# Side-chain swaps in a nanobody against UPF0237 protein BWY41_01679

The starting design was a nanobody modelled against the strands and neighbouring loops of UPF0237 protein BWY41_01679. All structures and binding outcomes here came from computation, not measurement.

Target sequence: MSINDIASSNFAEEQPAEQQDKVVITVVGKDRVGIIAAVTSLLAENQVNIEDITQKILNEYFTMILIGDLSHCAISLADLKKHLIQKGEEIGVQIFLQHTSVFQAMHRI

Starting nanobody: QLQLVESGGGLVQAGGSMRLSCAASWNIFHYEMGWHRQAPGKQRELVARILVDLTDYADSVKGRFTISRDNTKNTVYLQMNSLKVEDTAVYYCAASLSATDPEYWGQGTQVTVSS

Predicted structure:
Amino acid sequence: MSINDIASSNFAEEQPAEQQDKVVITVVGKDRVGIIAAVTSLLAENQVNIEDITQKILNEYFTMILIGDLSHCAISLADLKKHLIQKGEEIGVQIFLQHTSVFQAMHRI
Amino acid sequence: QLQLVESGGGLVQAGGSMRLSCAASWNIFHYEMGWHRQAPGKQRELVARILVDLTDYADSVKGRFTISRDNTKNTVYLQMNSLKVEDTAVYYCAASLSATDPEYWGQGTQVTVSS
Repeated sequence: MSINDIASSNFAEEQPAEQQDKVVITVVGKDRVGIIAAVTSLLAENQVNIEDITQKILNEYFTMILIGDLSHCAISLADLKKHLIQKGEEIGVQIFLQHTSVFQAMHRI
Repeated sequence: QLQLVESGGGLVQAGGSMRLSCAASWNIFHYEMGWHRQAPGKQRELVARILVDLTDYADSVKGRFTISRDNTKNTVYLQMNSLKVEDTAVYYCAASLSATDPEYWGQGTQVTVSS
């Protein structure tokens, strides 16, 4: 887990964007206590570093978009997706996950 | 480059209907997509927004306008029914990943509602 490391780092870099092993994770559902903690704890348990997090309430629903770094993730993307979907079912929210390959196509040079 | 292209605007009589489309050049699934409008001499205002399947509307259009998306086409729609003269404006499509102002805007499409 490296959330604290990211917050304190002034000197980033690092790697060319095309080598990024990242995911976009979107969480949508009724606003409930502990949604952020549940999702971020699961990511931390699997060594997924959160690079960016945006949250807001949209029409009484909680929404959150995270960008995570998979460089140190010990499990497969498929297994991470299964764990996140299961967590979403446990806490009553929808969780969607998408790879850097799709993200990179958006950003073209 | 990343582009949002609106279409479907034009002239319509009050009480009529019109559907706007916004085609994105990239995968917009994780983006909050929105329609904004700007009437002459007024500030741009949010009309409707959508994230995944969750929608939200300005009070002035609730019950008359419906935002939707087709993820297979990377396209967002605004169905406008029971149009009023005060709906006359340039309508802009916008995309955002952040809580601040949208990062991407289209060029806009004119909607004119005549009495």

Residues are numbered sequentially along each chain, not by an antibody scheme. In the binder's CDR1, Phe29 and His30 lay against target Phe96, with His30 also hydrogen-bonded to target Thr26, while Glu32 formed a salt bridge with target Lys56. CDR2 covered the target's Val28, Leu58 and Tyr61, and CDR3 reached its Lys56 and Ile65. Each round made one swap in the template, meaning the best design so far.

## Round 1: Ala99Leu

My read on Ala99Leu was a large gain in predicted affinity. This CDR3 alanine had only grazed the target strand from Thr54 to Lys56, whereas leucine settled against the target's Thr54, Lys56, Met64 and Ile65. Binder Ser98 also gained a backbone hydrogen bond to target Thr54. The longer side chain probably filled space that a methyl group left empty. Leu99 joined the template.

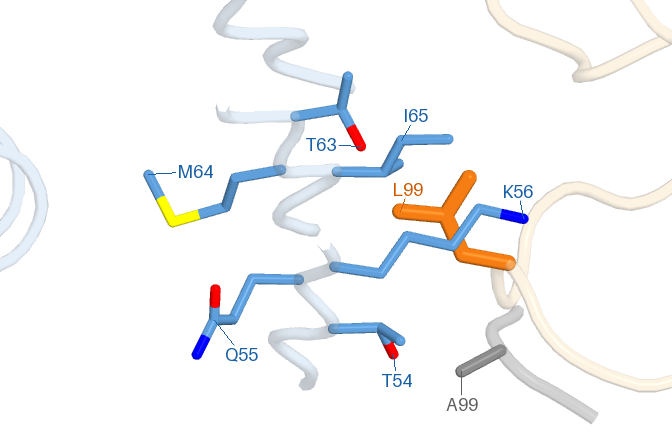
Ala99Leu, with the old binder laid onto the new pose, showing the old side chain in gray, the new in orange and target residues including Thr54, Lys56 and Ile65 in blue. In every panel, a dashed line is a polar contact in that particular model; the text follows the consensus of the predictions, so the two can differ.

## Round 2: Val52His

With Val52His, the modelled association seemed to deteriorate. Histidine kept this CDR2 position's contact with target Phe96 and added target Thr26, but a larger, polar ring may have suited the spot less than compact, nonpolar valine. The template kept Val52.

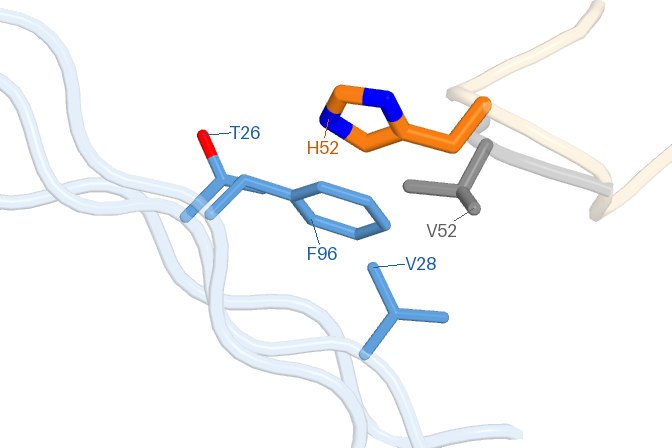
Val52His beside target Thr26, Val28 and Phe96.

## Round 3: Asn27Val

With Asn27Val in place, predicted binding was weaker than the template's. The CDR1 asparagine had only brushed the target's Gln98, Phe103 and Met106, while valine rested against its Val102, Phe103 and Met106. Closer packing did not explain the loss, though giving up an amide able to hydrogen-bond might have mattered. Asn27 stayed.

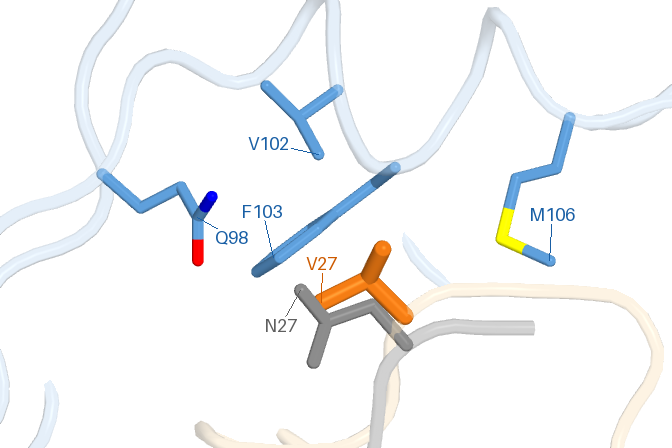
Asn27Val with target Gln98, Val102, Phe103 and Met106.

## Round 4: Phe29Arg

As a result of Phe29Arg, computed affinity fell sharply. The CDR1 phenylalanine had leaned on target Phe96, but the arginine variant could not be placed reliably, so its contacts were unknown. A flexible, charged side chain was presumably a poor substitute for ring-against-ring packing. The swap was dropped.

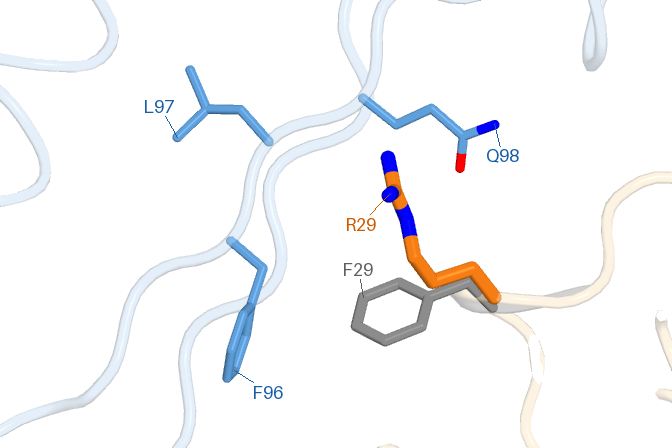
Phe29Arg with target Phe96, Leu97 and Gln98.

## Round 5: Leu54Ile

I read Leu54Ile as a probable gain in predicted affinity. In the template, this CDR2 leucine touched target Val28 and Tyr61; isoleucine touched target Leu58 and Tyr61. Binder Leu51 now met target Val28, and binder Asp56 met target Asn59. Branching nearer the backbone may have let the loop fit this hydrophobic patch more neatly. Ile54 was carried forward alongside Leu99.

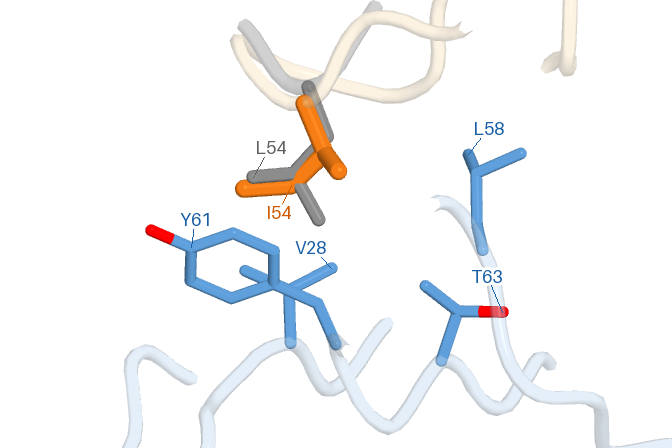
Leu54Ile among target Val28, Leu58, Tyr61 and Thr63.

## Round 6: Val52Leu

With Val52Leu, association appeared to weaken in the prediction. Leucine reached beyond valine's partner, target Phe96, to target Thr26 and Val28. Meanwhile binder Leu51 lost its contact with Val28 and binder Ile54 picked it up, suggesting that the extra carbon crowded a shared surface. Val52 remained.

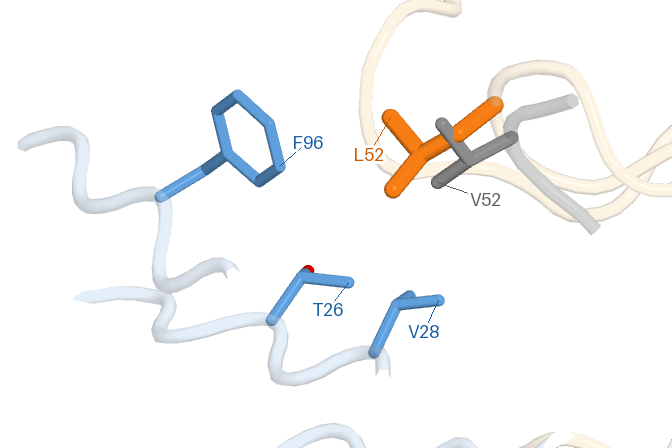
Val52Leu beside target Thr26, Val28 and Phe96.

## Round 7: Val52Phe

Val52Phe left predicted binding far weaker than the template's. No trustworthy pose emerged to compare with valine's contact on target Phe96. Taken with histidine and leucine, the result suggested that this position had little room for anything larger than valine. The template was unchanged.

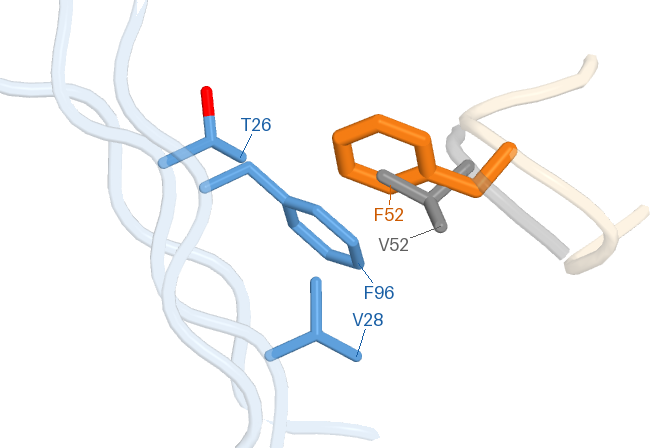
Val52Phe with target Thr26, Val28 and Phe96.

## Round 8: Ile54Val

After Ile54Val, computed affinity held about level. Valine kept isoleucine's contacts with target Leu58 and Tyr61 and added target Val28. Elsewhere, binder His30 gained a hydrogen bond to target Gln98, and binder Asn27 lost touch with target Phe103. Valine and isoleucine both branch at the beta carbon, so that shape may have mattered more than length. Ile54 stayed.

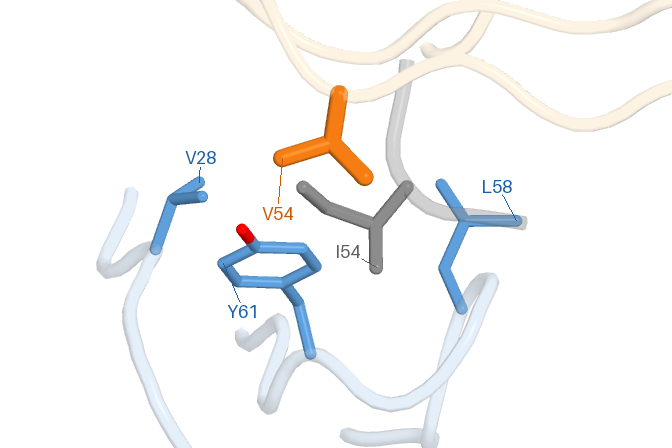
Ile54Val beside target Val28, Leu58 and Tyr61.

## Round 9: Leu51Phe

My read on Leu51Phe was a likely loss of modelled affinity. The CDR2 leucine sat on target Val28 and Thr63, and phenylalanine extended this to target Thr26 and Ile65. However, binder His30 lost contact with target Leu97, as did binder Leu99 with target Gln55. The ring may have made room for itself at the other loops' expense. Leu51 was retained.

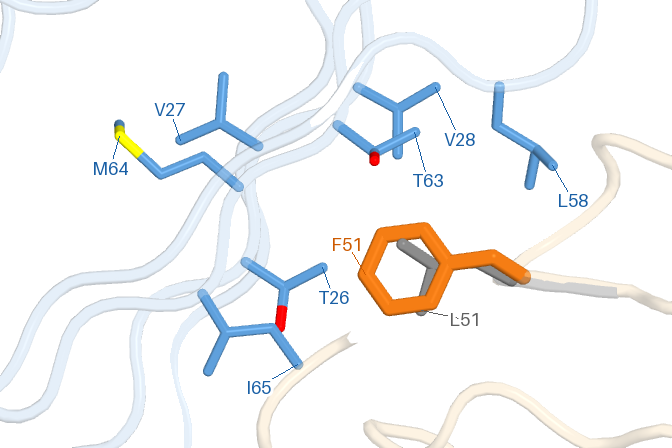
Leu51Phe with target residues including Thr26, Val28, Thr63 and Ile65.

## Round 10: Ser98Leu

With Ser98Leu, the predicted association seemed to improve. The CDR3 serine had offered a backbone hydrogen bond to target Thr54. Leucine preserved that bond, which needs no side-chain hydroxyl, and also lay against target Asp52 and Ile65. Binder Leu97 gave up its own contact with Ile65, so the new leucine probably covered that nonpolar side chain more effectively. Leu98 entered the template.

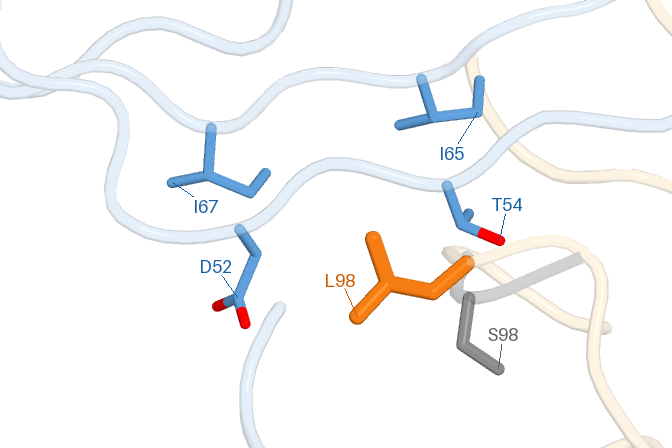
Ser98Leu with target Asp52, Thr54, Ile65 and Ile67.

## Round 11: His30Phe

With His30Phe in place, binding was predicted to be far weaker than the template's. Histidine had nestled among the target's Val24, Phe96, Leu97, Gln98 and Phe103 while hydrogen-bonding to its Thr26. Phenylalanine, which has no ring nitrogen, lost that bond and the Val24 and Phe103 contacts. The pose also shifted, separating binder Leu51 and Val52 from target Val28, and binder Leu98 from target Ile65. His30 therefore looked like an anchor for the whole interface, and it stayed.

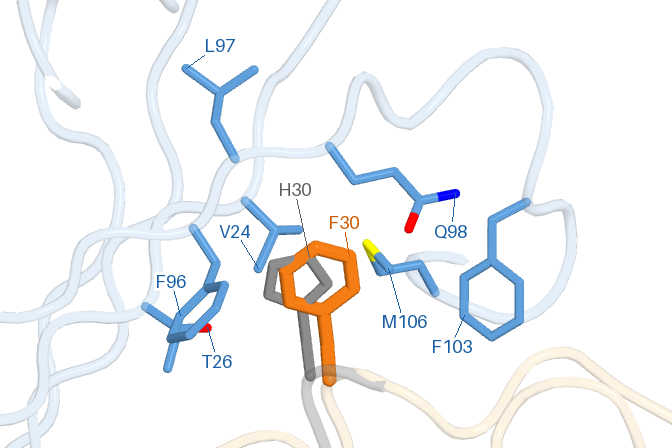
His30Phe among target residues including Val24, Thr26, Phe96 and Phe103.

## Round 12: Phe29Met

As a result of Phe29Met, expected affinity decreased. Both side chains touched target Phe96, so contacts alone did not explain the difference. Together with the arginine result, it suggested that a flat, rigid ring suited this aromatic partner better than a flexible chain. The template kept Phe29.

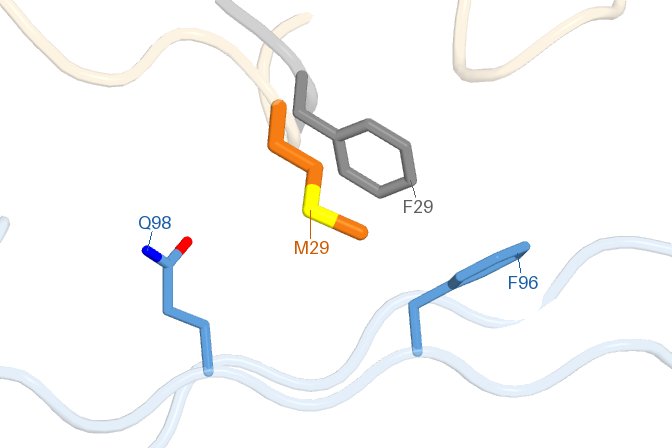
Phe29Met beside target Phe96 and Gln98.

## Round 13: Leu98Asn

I read Leu98Asn as a probable loss in computed affinity. Asparagine kept the backbone hydrogen bond to target Thr54 but gave up leucine's packing against target Asp52 and Ile65. Gains elsewhere, including binder Leu97 returning to Ile65, did not compensate. As with serine, a polar side chain seemed less suited to covering this surface. Leu98 remained.

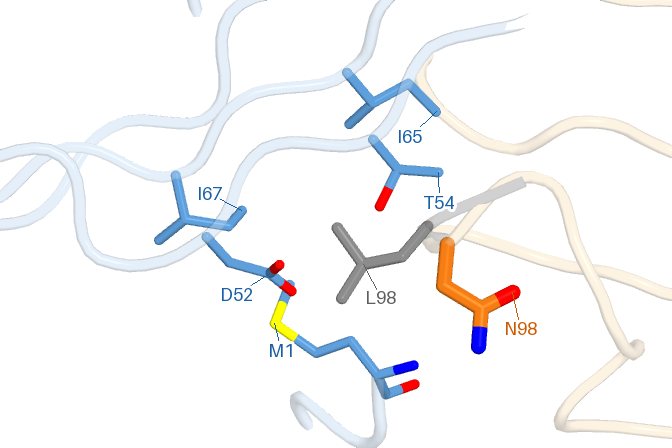
Leu98Asn with target residues including Asp52, Thr54 and Ile65.

## Round 14: Ile54Lys

With Ile54Lys, the modelled association seemed to worsen. Lysine still touched target Tyr61 but exchanged target Leu58 for Val28, the pattern leucine had shown in round 5. It lacks a beta branch and brought a charge to a hydrophobic patch, and either could have been costly. Ile54 was kept.

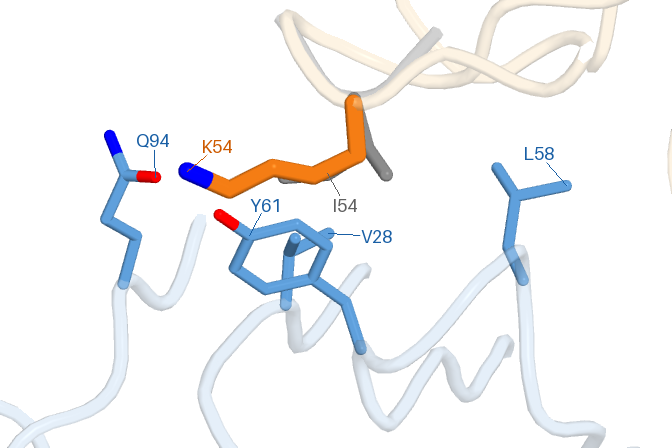
Ile54Lys with target Val28, Leu58, Tyr61 and Gln94.

## Round 15: Arg49Val

With Arg49Val in place, predicted binding was about the same as the template's. Valine kept this CDR2 arginine's contact with target Leu58 and removed a positive charge near target Lys56, while binder Asp56 lost contact with Leu58. Perhaps the repulsion had been mild, or the lost packing offset its relief. Arg49 stayed.

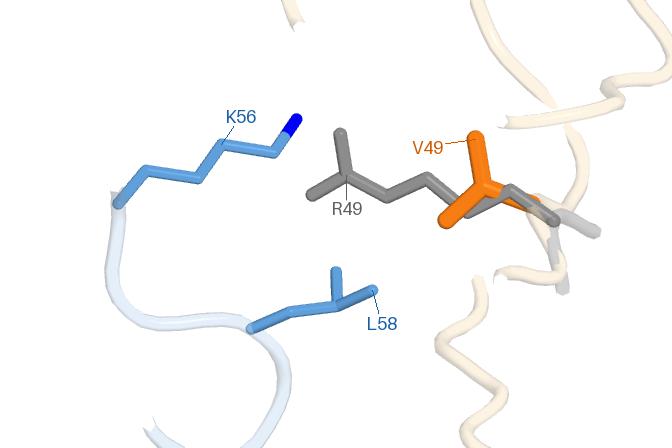
Arg49Val beside target Lys56 and Leu58.

## Round 16: Leu99Arg

Following Leu99Arg, computed affinity decreased. Leucine had been lodged against the target's Thr54, Gln55, Lys56, Thr63 and Ile65, whereas arginine merely skimmed Lys56. Like alanine, it apparently left the site unfilled, perhaps because a positive charge is hard to bury beside a lysine. The swap was not kept.

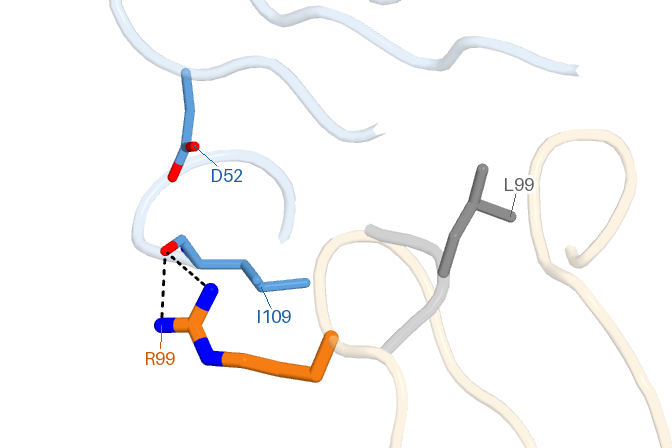
Leu99Arg, with the old binder laid onto the new pose, shown with target Asp52 and Ile109.

## What this target wants from a binder

The best design combined Leu54Ile, Ser98Leu and Ala99Leu. Its predicted binding was far better than the starting design's, and its interface was modelled with confidence.

Final nanobody: QLQLVESGGGLVQAGGSMRLSCAASWNIFHYEMGWHRQAPGKQRELVARILVDITDYADSVKGRFTISRDNTKNTVYLQMNSLKVEDTAVYYCAASLLLTDPEYWGQGTQVTVSS

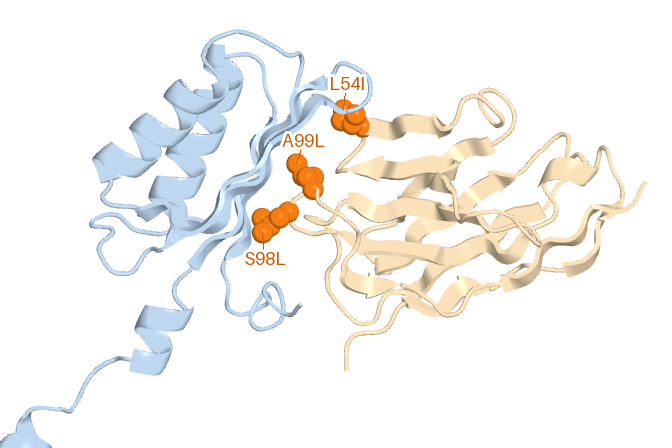
The whole final complex, with the target in pale blue, the binder in pale orange and side chains that differ from the start as orange spheres.

The predictions favored leucines at binder positions 98 and 99, covering the target strands around Thr54 and Ile65. In CDR2, they favored Leu51 and a small Val52 beside target Val28, with isoleucine or valine at position 54 against target Leu58 and Tyr61. In CDR1, they favored aromatic Phe29 on target Phe96, along with polar His30 and Asn27, which in the final model hydrogen-bonded to target Thr26 and Gln98 respectively. Binder Glu32 kept its salt bridge to target Lys56 but was never varied, and binder position 49 accepted either arginine or valine.

The predictions disfavored extra bulk at binder positions 51 and 52, positive charge at 29, 54 and 99, small polar residues at 98, and the nonpolar replacements tried at 27 and 30. Touching more of the target was not enough: they appeared to favor side chains that matched the local chemistry without crowding their neighbours.